Biochemist: The target is the transcription antitermination protein NusB: MNSAAQNHAKQHAIERRTARLRAVQALFQMDIGGMGARRVIEEFKENRLEGVDDTGAEGVADIALFEKLVRGVVEHQTAIDKAISAHLAKNWRLDRLDATVRGILRAASFEILQAPGTPTKVILDEYTDITGDFFSGPERGFVNAALDALARDERKDVLNA

The starting minibinder is: DAILQFIVDLFDFFSKHGGNSEQSKKAKKALIRLIRSVAKVIGDSDPEQVEKLRSIEHELEKR

Predicted structure:
Amino acid sequence: MNSAAQNHAKQHAIERRTARLRAVQALFQMDIGGMGARRVIEEFKENRLEGVDDTGAEGVADIALFEKLVRGVVEHQTAIDKAISAHLAKNWRLDRLDATVRGILRAASFEILQAPGTPTKVILDEYTDITGDFFSGPERGFVNAALDALARDERKDVLNA
Amino acid sequence: DAILQFIVDLFDFFSKHGGNSEQSKKAKKALIRLIRSVAKVIGDSDPEQVEKLRSIEHELEKR
Repeated sequence: MNSAAQNHAKQHAIERRTARLRAVQALFQMDIGGMGARRVIEEFKENRLEGVDDTGAEGVADIALFEKLVRGVVEHQTAIDKAISAHLAKNWRLDRLDATVRGILRAASFEILQAPGTPTKVILDEYTDITGDFFSGPERGFVNAALDALARDERKDVLNA
Repeated sequence: DAILQFIVDLFDFFSKHGGNSEQSKKAKKALIRLIRSVAKVIGDSDPEQVEKLRSIEHELEKR
């Protein structure tokens, strides 16, 4: 693999990670701010370059993935929330979690349930890493355990992760 | 830096698009908790970033 091919692959990975982080941000805004998906997505697309130049590939979100995550969570929210709730520890409720943790679980669970082309290990690694950027406590392990349990129930390839 | 931008964007968004006073209070509380959590993750590794986070936290408490 030459240097140009390596840089493109790295940039694509950064764009996907940024899209996932921005989706968590949008879900937080919707959850806490009470705003609908359409308005939040429009504002993100208008301001997607804030802090990162359009000409710079680093830090620019994969817009298609971002929209897929946010719209997908909204369109499938009942099923997603049910799936998450079935894999939380007994007596824990999704609506009692920190809003950032809830957004992470919703976006990741959407990918597990509706994005079979993305490997399970990629989903778990990406969202547990995002969790660790926000929390130094048990949240990373909690998210990983819930997503792993969900993936084991919903995906046949989980054992390869 | 991406996480600091996440927080800055949320602060700006809720400053511009604040709902009723109950939604605004809920959003401030949630964002303050998140700021404190991120500051703990960063710890001593980047004092300048922690200072910025504390500045945002202070602005939220004033409002």

All structures and outcomes here are computed predictions, untested by experiment.

With glutamate in place of Gln5, would the binder hold the target more firmly?

Structural biologist: No, it is predicted to hold about as firmly. Gln5, on the binder's first helix, only grazes target Arg22. Glutamate makes a salt bridge there but sits near the target's negative Asp53, and binder His17 loses its hydrogen bond to target Arg39. These effects may cancel.

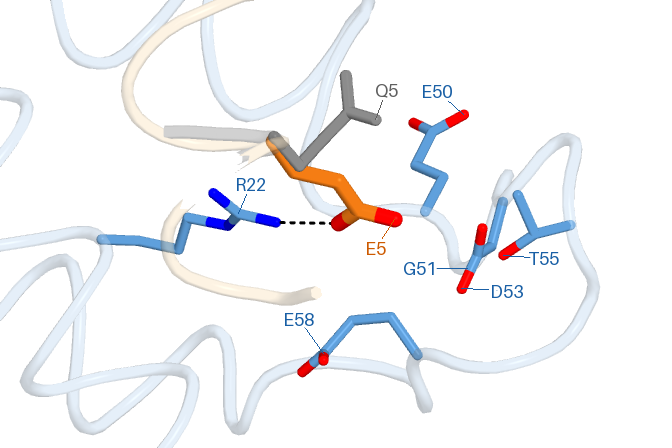
Glutamate in place of Gln5 near target Arg22 and Asp53, with the old side chain gray, the new one orange and target residues blue. The close-ups each come from a single predicted structure, whose polar contacts are dashed; the text counts only contacts that most of the models share.

Biochemist: Can the mutant with arginine in place of Leu31 out-bind the current lead?

Structural biologist: No, it falls far short in the prediction. Leu31, on the binder's second helix, hardly reaches target Phe28, yet with arginine no reliable binding arrangement emerges. So slight a contact doesn't explain that; perhaps the leucine supports the binder's own fold.

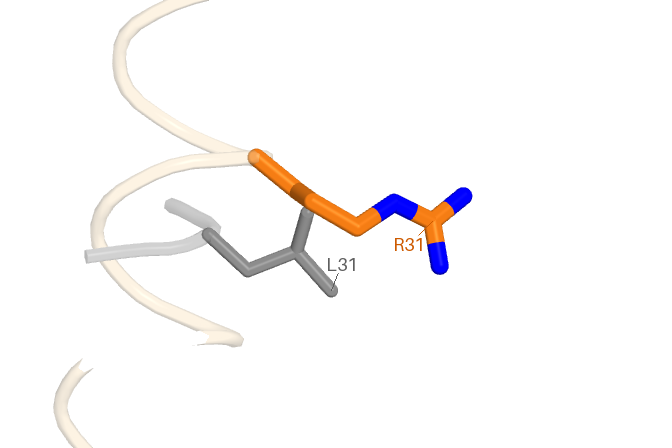
Arginine in place of binder Leu31, laid onto the earlier design's pose.

Biochemist: Should phenylalanine in place of binder Leu34 make binding worse?

Structural biologist: Yes, it is expected to be far worse. This second-helix leucine rests against target Thr100 and Phe134, and with phenylalanine the binder can't be placed confidently. A rigid ring may not fit there, hydrophobic though it is.

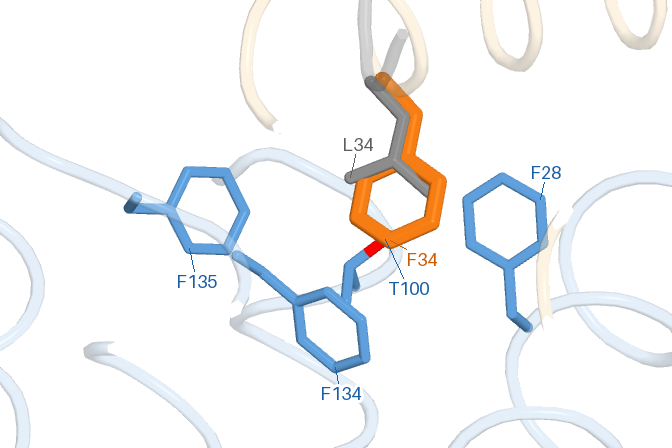
Phenylalanine in place of Leu34, with target Phe28, Thr100 and Phe134.

Biochemist: What would you expect from a binder with leucine in place of Ala2, histidine in place of Ser37 and glutamate in place of Lys40?

Structural biologist: Expect roughly unchanged binding. Where alanine skims target Leu21, leucine packs against it and Glu58. Histidine keeps serine's contact with target Phe135 but loses its hydrogen bond to the Phe134 backbone. Glutamate hydrogen-bonds to target Ser136, which lysine scarcely reaches. Gains may offset losses, but I can't separate them.

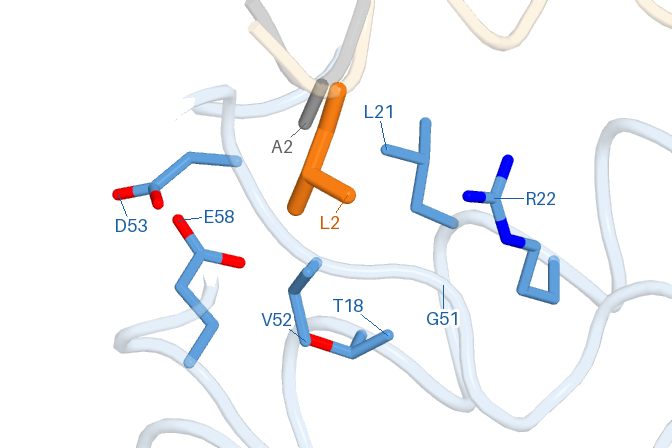
Leucine in place of Ala2, with target Leu21, Arg22 and Glu58.

Biochemist: Quick check on tryptophan in place of binder Ser37: gain, loss, or wash?

Structural biologist: A large predicted loss. Tryptophan still meets target Phe135 from the second helix, but the bond to the target's Phe134 backbone disappears, as does the one from binder His17 to target Arg39. Since the histidine mutant tolerates losing that backbone bond, I suspect tryptophan's bulk.

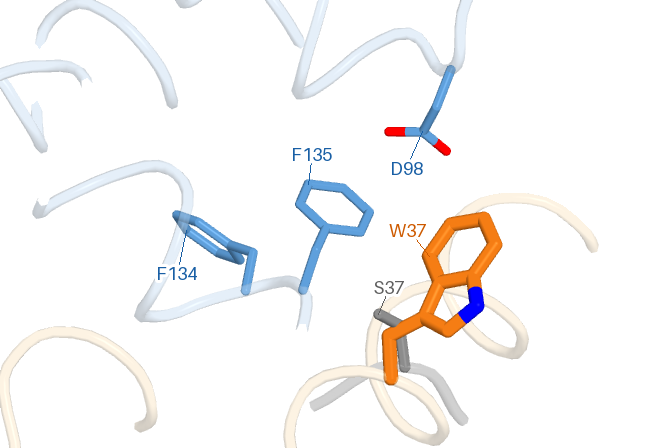
Tryptophan in place of Ser37, with target Asp98, Phe134 and Phe135.

Biochemist: Is a binder with threonine in place of Phe6, serine in place of Leu10 and tyrosine in place of Gln23 a downgrade?

Structural biologist: Yes, a steep one, as modelled. On the first helix, phenylalanine covers target Leu21, Val24, Gln25 and Phe134, and threonine keeps just the last two. Serine trades leucine's packing against target Gln25, Phe28 and Gln29 for a hydrogen bond to Gln29. Tyrosine drops glutamine's bond to the target's Ile32 backbone. Burying less hydrophobic surface is a plausible cause, though no swap is isolated.

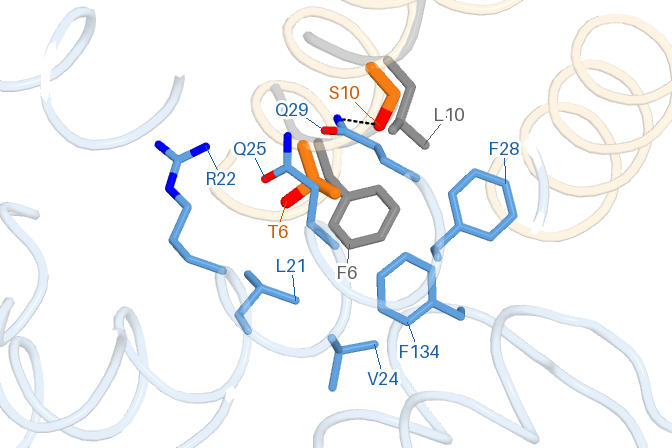
Threonine in place of Phe6 and serine in place of Leu10, with target Gln25, Phe28, Gln29 and Phe134.

Biochemist: Would methionine in place of Val41 give the binder a firmer hold?

Structural biologist: No, the computed hold is weaker. Both side chains reach from the second helix to target Asp133, Phe134, Phe135 and Ser136, and the mutant even adds packing elsewhere, so the contacts don't explain it. Compact valine may suit this spot better than a long, flexible chain.

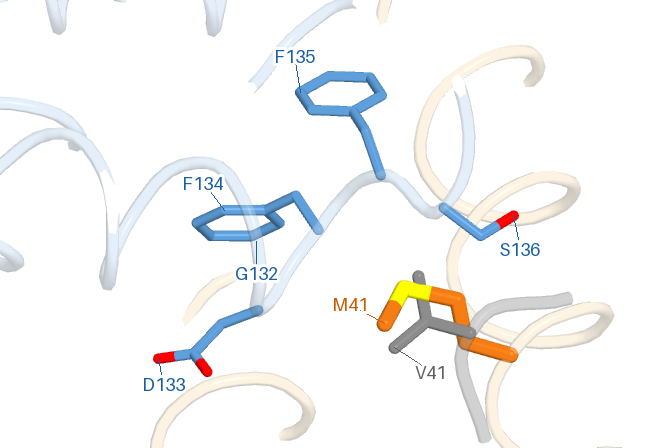
Methionine in place of Val41, with target Gly132 through Ser136.

Biochemist: Can the mutant with tyrosine in place of Phe6 beat the current lead?

Structural biologist: No, its predicted binding falls short. The ring stays against target Leu21 and Gln25 but leaves Val24 and Phe134. The added hydroxyl is probably awkward to bury among those nonpolar side chains.

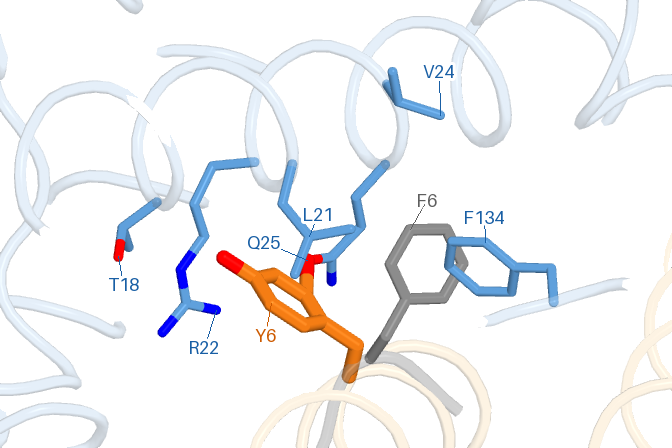
Tyrosine in place of Phe6, with target Leu21, Val24, Gln25 and Phe134.

Biochemist: Should a mutant with tyrosine in place of Phe13, glutamate in place of Leu34 and aspartate in place of Ser37 bind worse?

Structural biologist: Yes, far worse by prediction, with no dependable placement. In the current lead, Phe13 lies against target Gln29, Met35 and Glu43, while the leucine and serine meet target Phe134 and Phe135. Negative charges beside those rings could be costly because they must shed water, but any of the swaps might contribute.

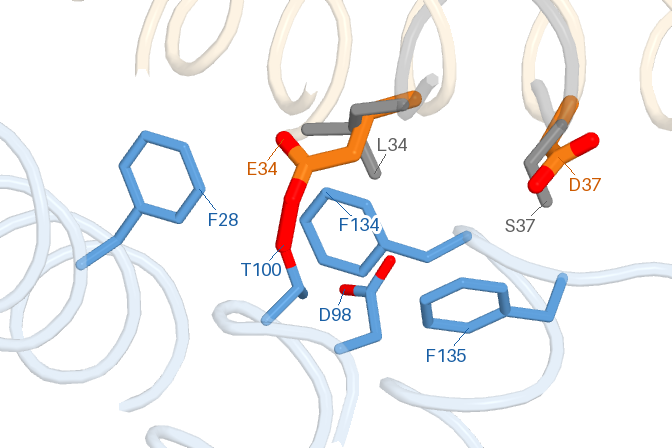
Glutamate in place of Leu34 and aspartate in place of Ser37, with target Asp98, Phe134 and Phe135.

Biochemist: What would you expect with tyrosine in place of Phe6, histidine in place of Gln23 and leucine in place of Ala30 in the binder?

Structural biologist: Expect much weaker binding. Tyrosine lacks phenylalanine's contact with target Val24, histidine loses the bond to the target's Ile32 backbone, and leucine leans on that isoleucine as alanine does. The binder also shifts, and its His17 bond to target Arg39 breaks. Tyrosine is unfavorable alone, so the other swaps may deepen the loss.

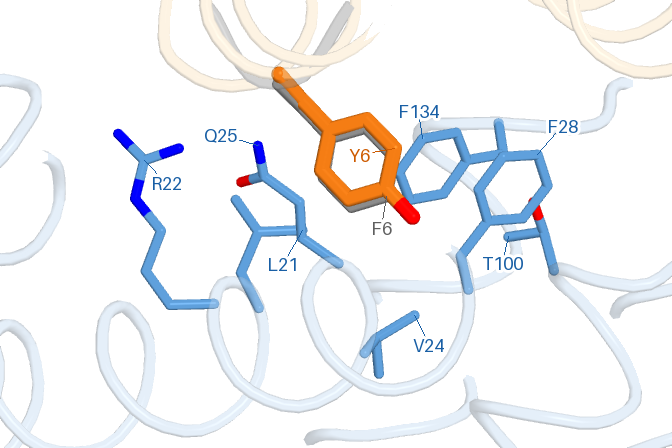
Tyrosine in place of Phe6, with target Leu21, Val24, Phe28 and Phe134.

Biochemist: Serine in place of binder Gln23: gain, loss, or wash?

Structural biologist: A predicted wash. Early in the second helix, glutamine hydrogen-bonds to the target's Ile32 backbone and sits against Gly33. Serine merely brushes both, suggesting that those contacts add little.

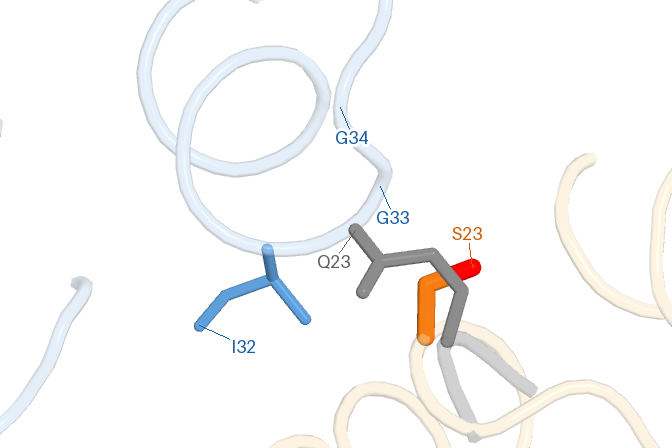
Serine in place of Gln23, with target Ile32, Gly33 and Gly34.

Biochemist: Should tryptophan in place of binder Phe6 count as a downgrade?

Structural biologist: No, it is a predicted upgrade and becomes the current lead. Tryptophan keeps target Gln25, exchanges Leu21, Val24 and Phe134 for Phe28 and Arg48, and hydrogen-bonds to Gln29. Unlike tyrosine, it finds a target partner for its polar group, which together with its broad ring may explain the gain.

Other contacts rearrange too. Binder Asp9 gives up a salt bridge with target Arg22 and settles against Arg48, while binder Ala27 and Leu34 pick up target Ile32 and Phe28, respectively.

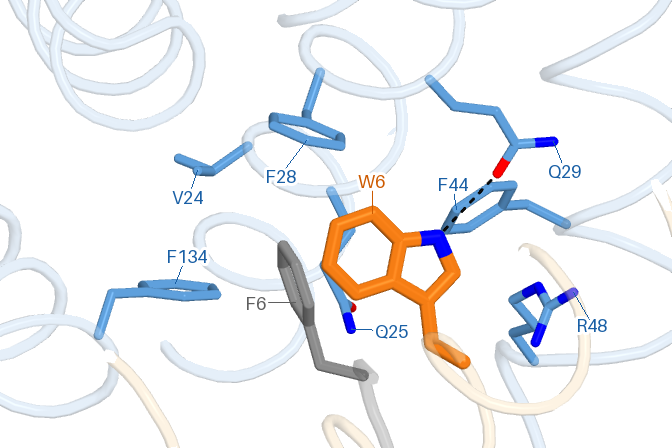
Tryptophan in place of Phe6, with target Gln25, Phe28, Gln29 and Arg48.

Biochemist: Would that lead hold more firmly with valine in place of Leu10, threonine in place of Ser37 and phenylalanine in place of Val41?

Structural biologist: No, far less firmly, as computed. Valine still reaches target Phe28 and Gln29, but threonine loses the bond to the target's Phe134 backbone, and phenylalanine misses target Phe134 and Phe135. The binder shifts, and its Trp6 loses target Gln29 and Arg48. The bulky new ring might force that movement, though the swaps aren't separated.

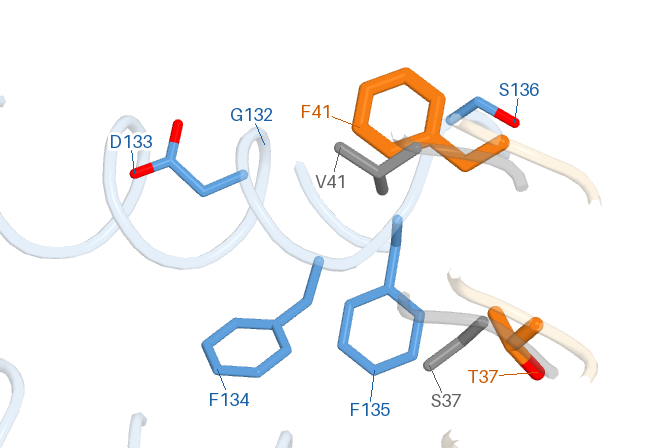
Phenylalanine in place of Val41 and threonine in place of Ser37, with target Gly132 through Ser136.

Biochemist: Can the mutant with arginine in place of Gln23 out-bind the current lead?

Structural biologist: No, the prediction is a tie. In this lead, glutamine only skims target Ile32. Arginine passes lightly over target Asp31 through Gly34 without forming a salt bridge, so little seems gained or lost.

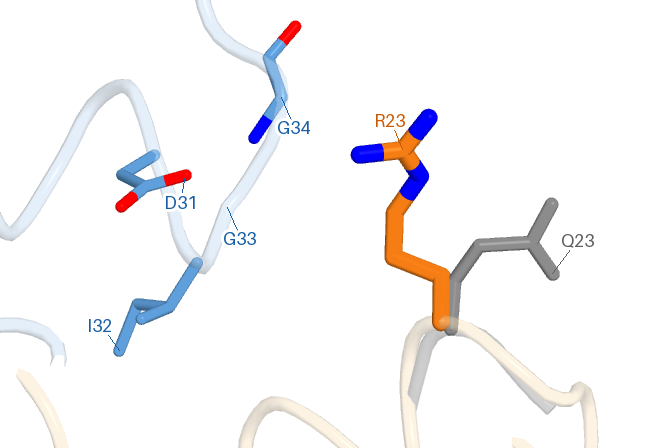
Arginine in place of Gln23, with target Asp31 through Gly34.

Biochemist: Should tryptophan in place of binder Leu34 weaken binding?

Structural biologist: Yes, predicted binding is far worse. Leucine now nestles against target Phe28 and Phe134, and tryptophan leaves the binder without a trustworthy placement. Together with the phenylalanine result, this suggests a space too tight for aromatic rings.

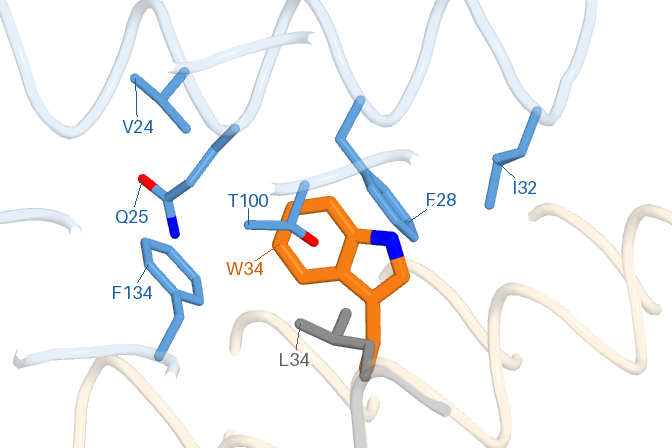
Tryptophan in place of Leu34, laid onto the earlier design's pose, with target Phe28, Thr100 and Phe134.

Biochemist: What would you expect from a binder with leucine in place of Ala2, glutamine in place of His17 and tyrosine in place of Lys26?

Structural biologist: Expect stronger binding, probably; this becomes the current lead. Alanine's backbone hydrogen-bonds to target Asp53, whereas leucine packs against target Leu21, Arg22 and Gly59 and bonds through its backbone to Arg22 and Gln25. Tyrosine replaces a lysine with no lasting contact, lying against target Asp31 and Ile32 and hydrogen-bonding to Asp31 and Arg102. Neither residue at binder position 17 engages the target steadily.

Leucine and tyrosine look like the contributors, but neither is isolated, and the same leucine appears in an earlier mutant that only ties.

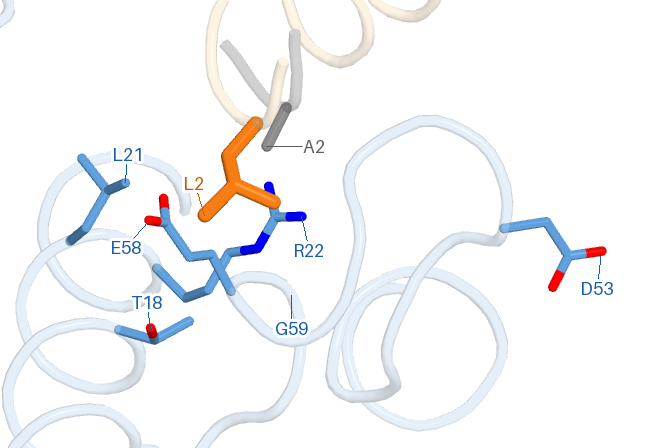
Leucine in place of Ala2, with target Leu21, Arg22, Asp53 and Gly59.

Biochemist: Asparagine in place of binder Ser37: gain, loss, or wash?

Structural biologist: A wash, as modelled, so serine stays. Asparagine keeps the contact with target Phe135 and loses the bond to the Phe134 backbone, while binder Trp6 gains packing against target Phe134. That hydrogen bond again looks dispensable.

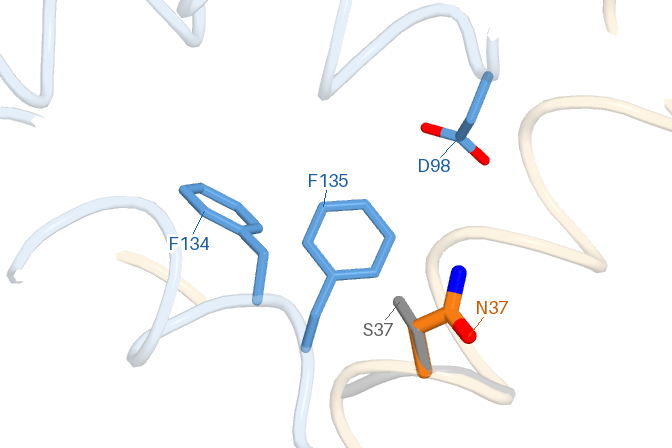
Asparagine in place of Ser37, with target Asp98, Phe134 and Phe135.

Biochemist: Which design comes out best overall?

Structural biologist: The one with leucine in place of Ala2, tryptophan in place of Phe6, glutamine in place of His17 and tyrosine in place of Lys26. It is predicted to bind far better than the start, with a confidently modelled interface.

Its sequence is: DLILQWIVDLFDFFSKQGGNSEQSKYAKKALIRLIRSVAKVIGDSDPEQVEKLRSIEHELEKR

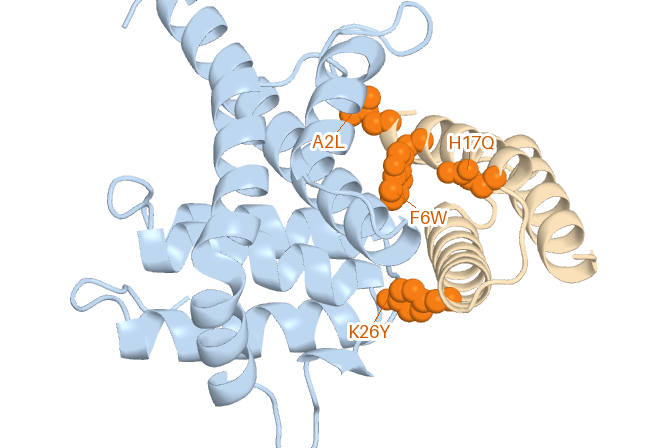
The whole final complex, with the target pale blue, the binder pale orange and side chains that differ from the start as orange spheres.

Biochemist: So what does this target want from a binder?

Structural biologist: The predictions favor closely fitted hydrophobic packing, edged with polar contacts. On the binder's first helix, that means tryptophan at position 6 and leucine at 10, meeting target Phe28 and Gln29. Binder Leu2 and Ile3 cover target Leu21, binder Phe13 and Phe14 cover target Met35 and Ile32, and binder Asp9 forms a salt bridge with target Arg48.

On the second helix, they favor leucine at 34 and valines at 38 and 41 around target Phe134, with a modest polar residue, serine or asparagine, at 37. Tyrosine at 26 may help by reaching target Asp31 and Arg102, while binder position 23 accepts glutamine, serine or arginine.

The predictions argue against giving the binder aromatic rings at 34, tryptophan at 37, methionine at 41, tyrosine at 6 or arginine at 31. Shrinking positions 6 and 10, or putting acids at 34 and 37, also looks unfavorable, though that evidence comes only from combined swaps.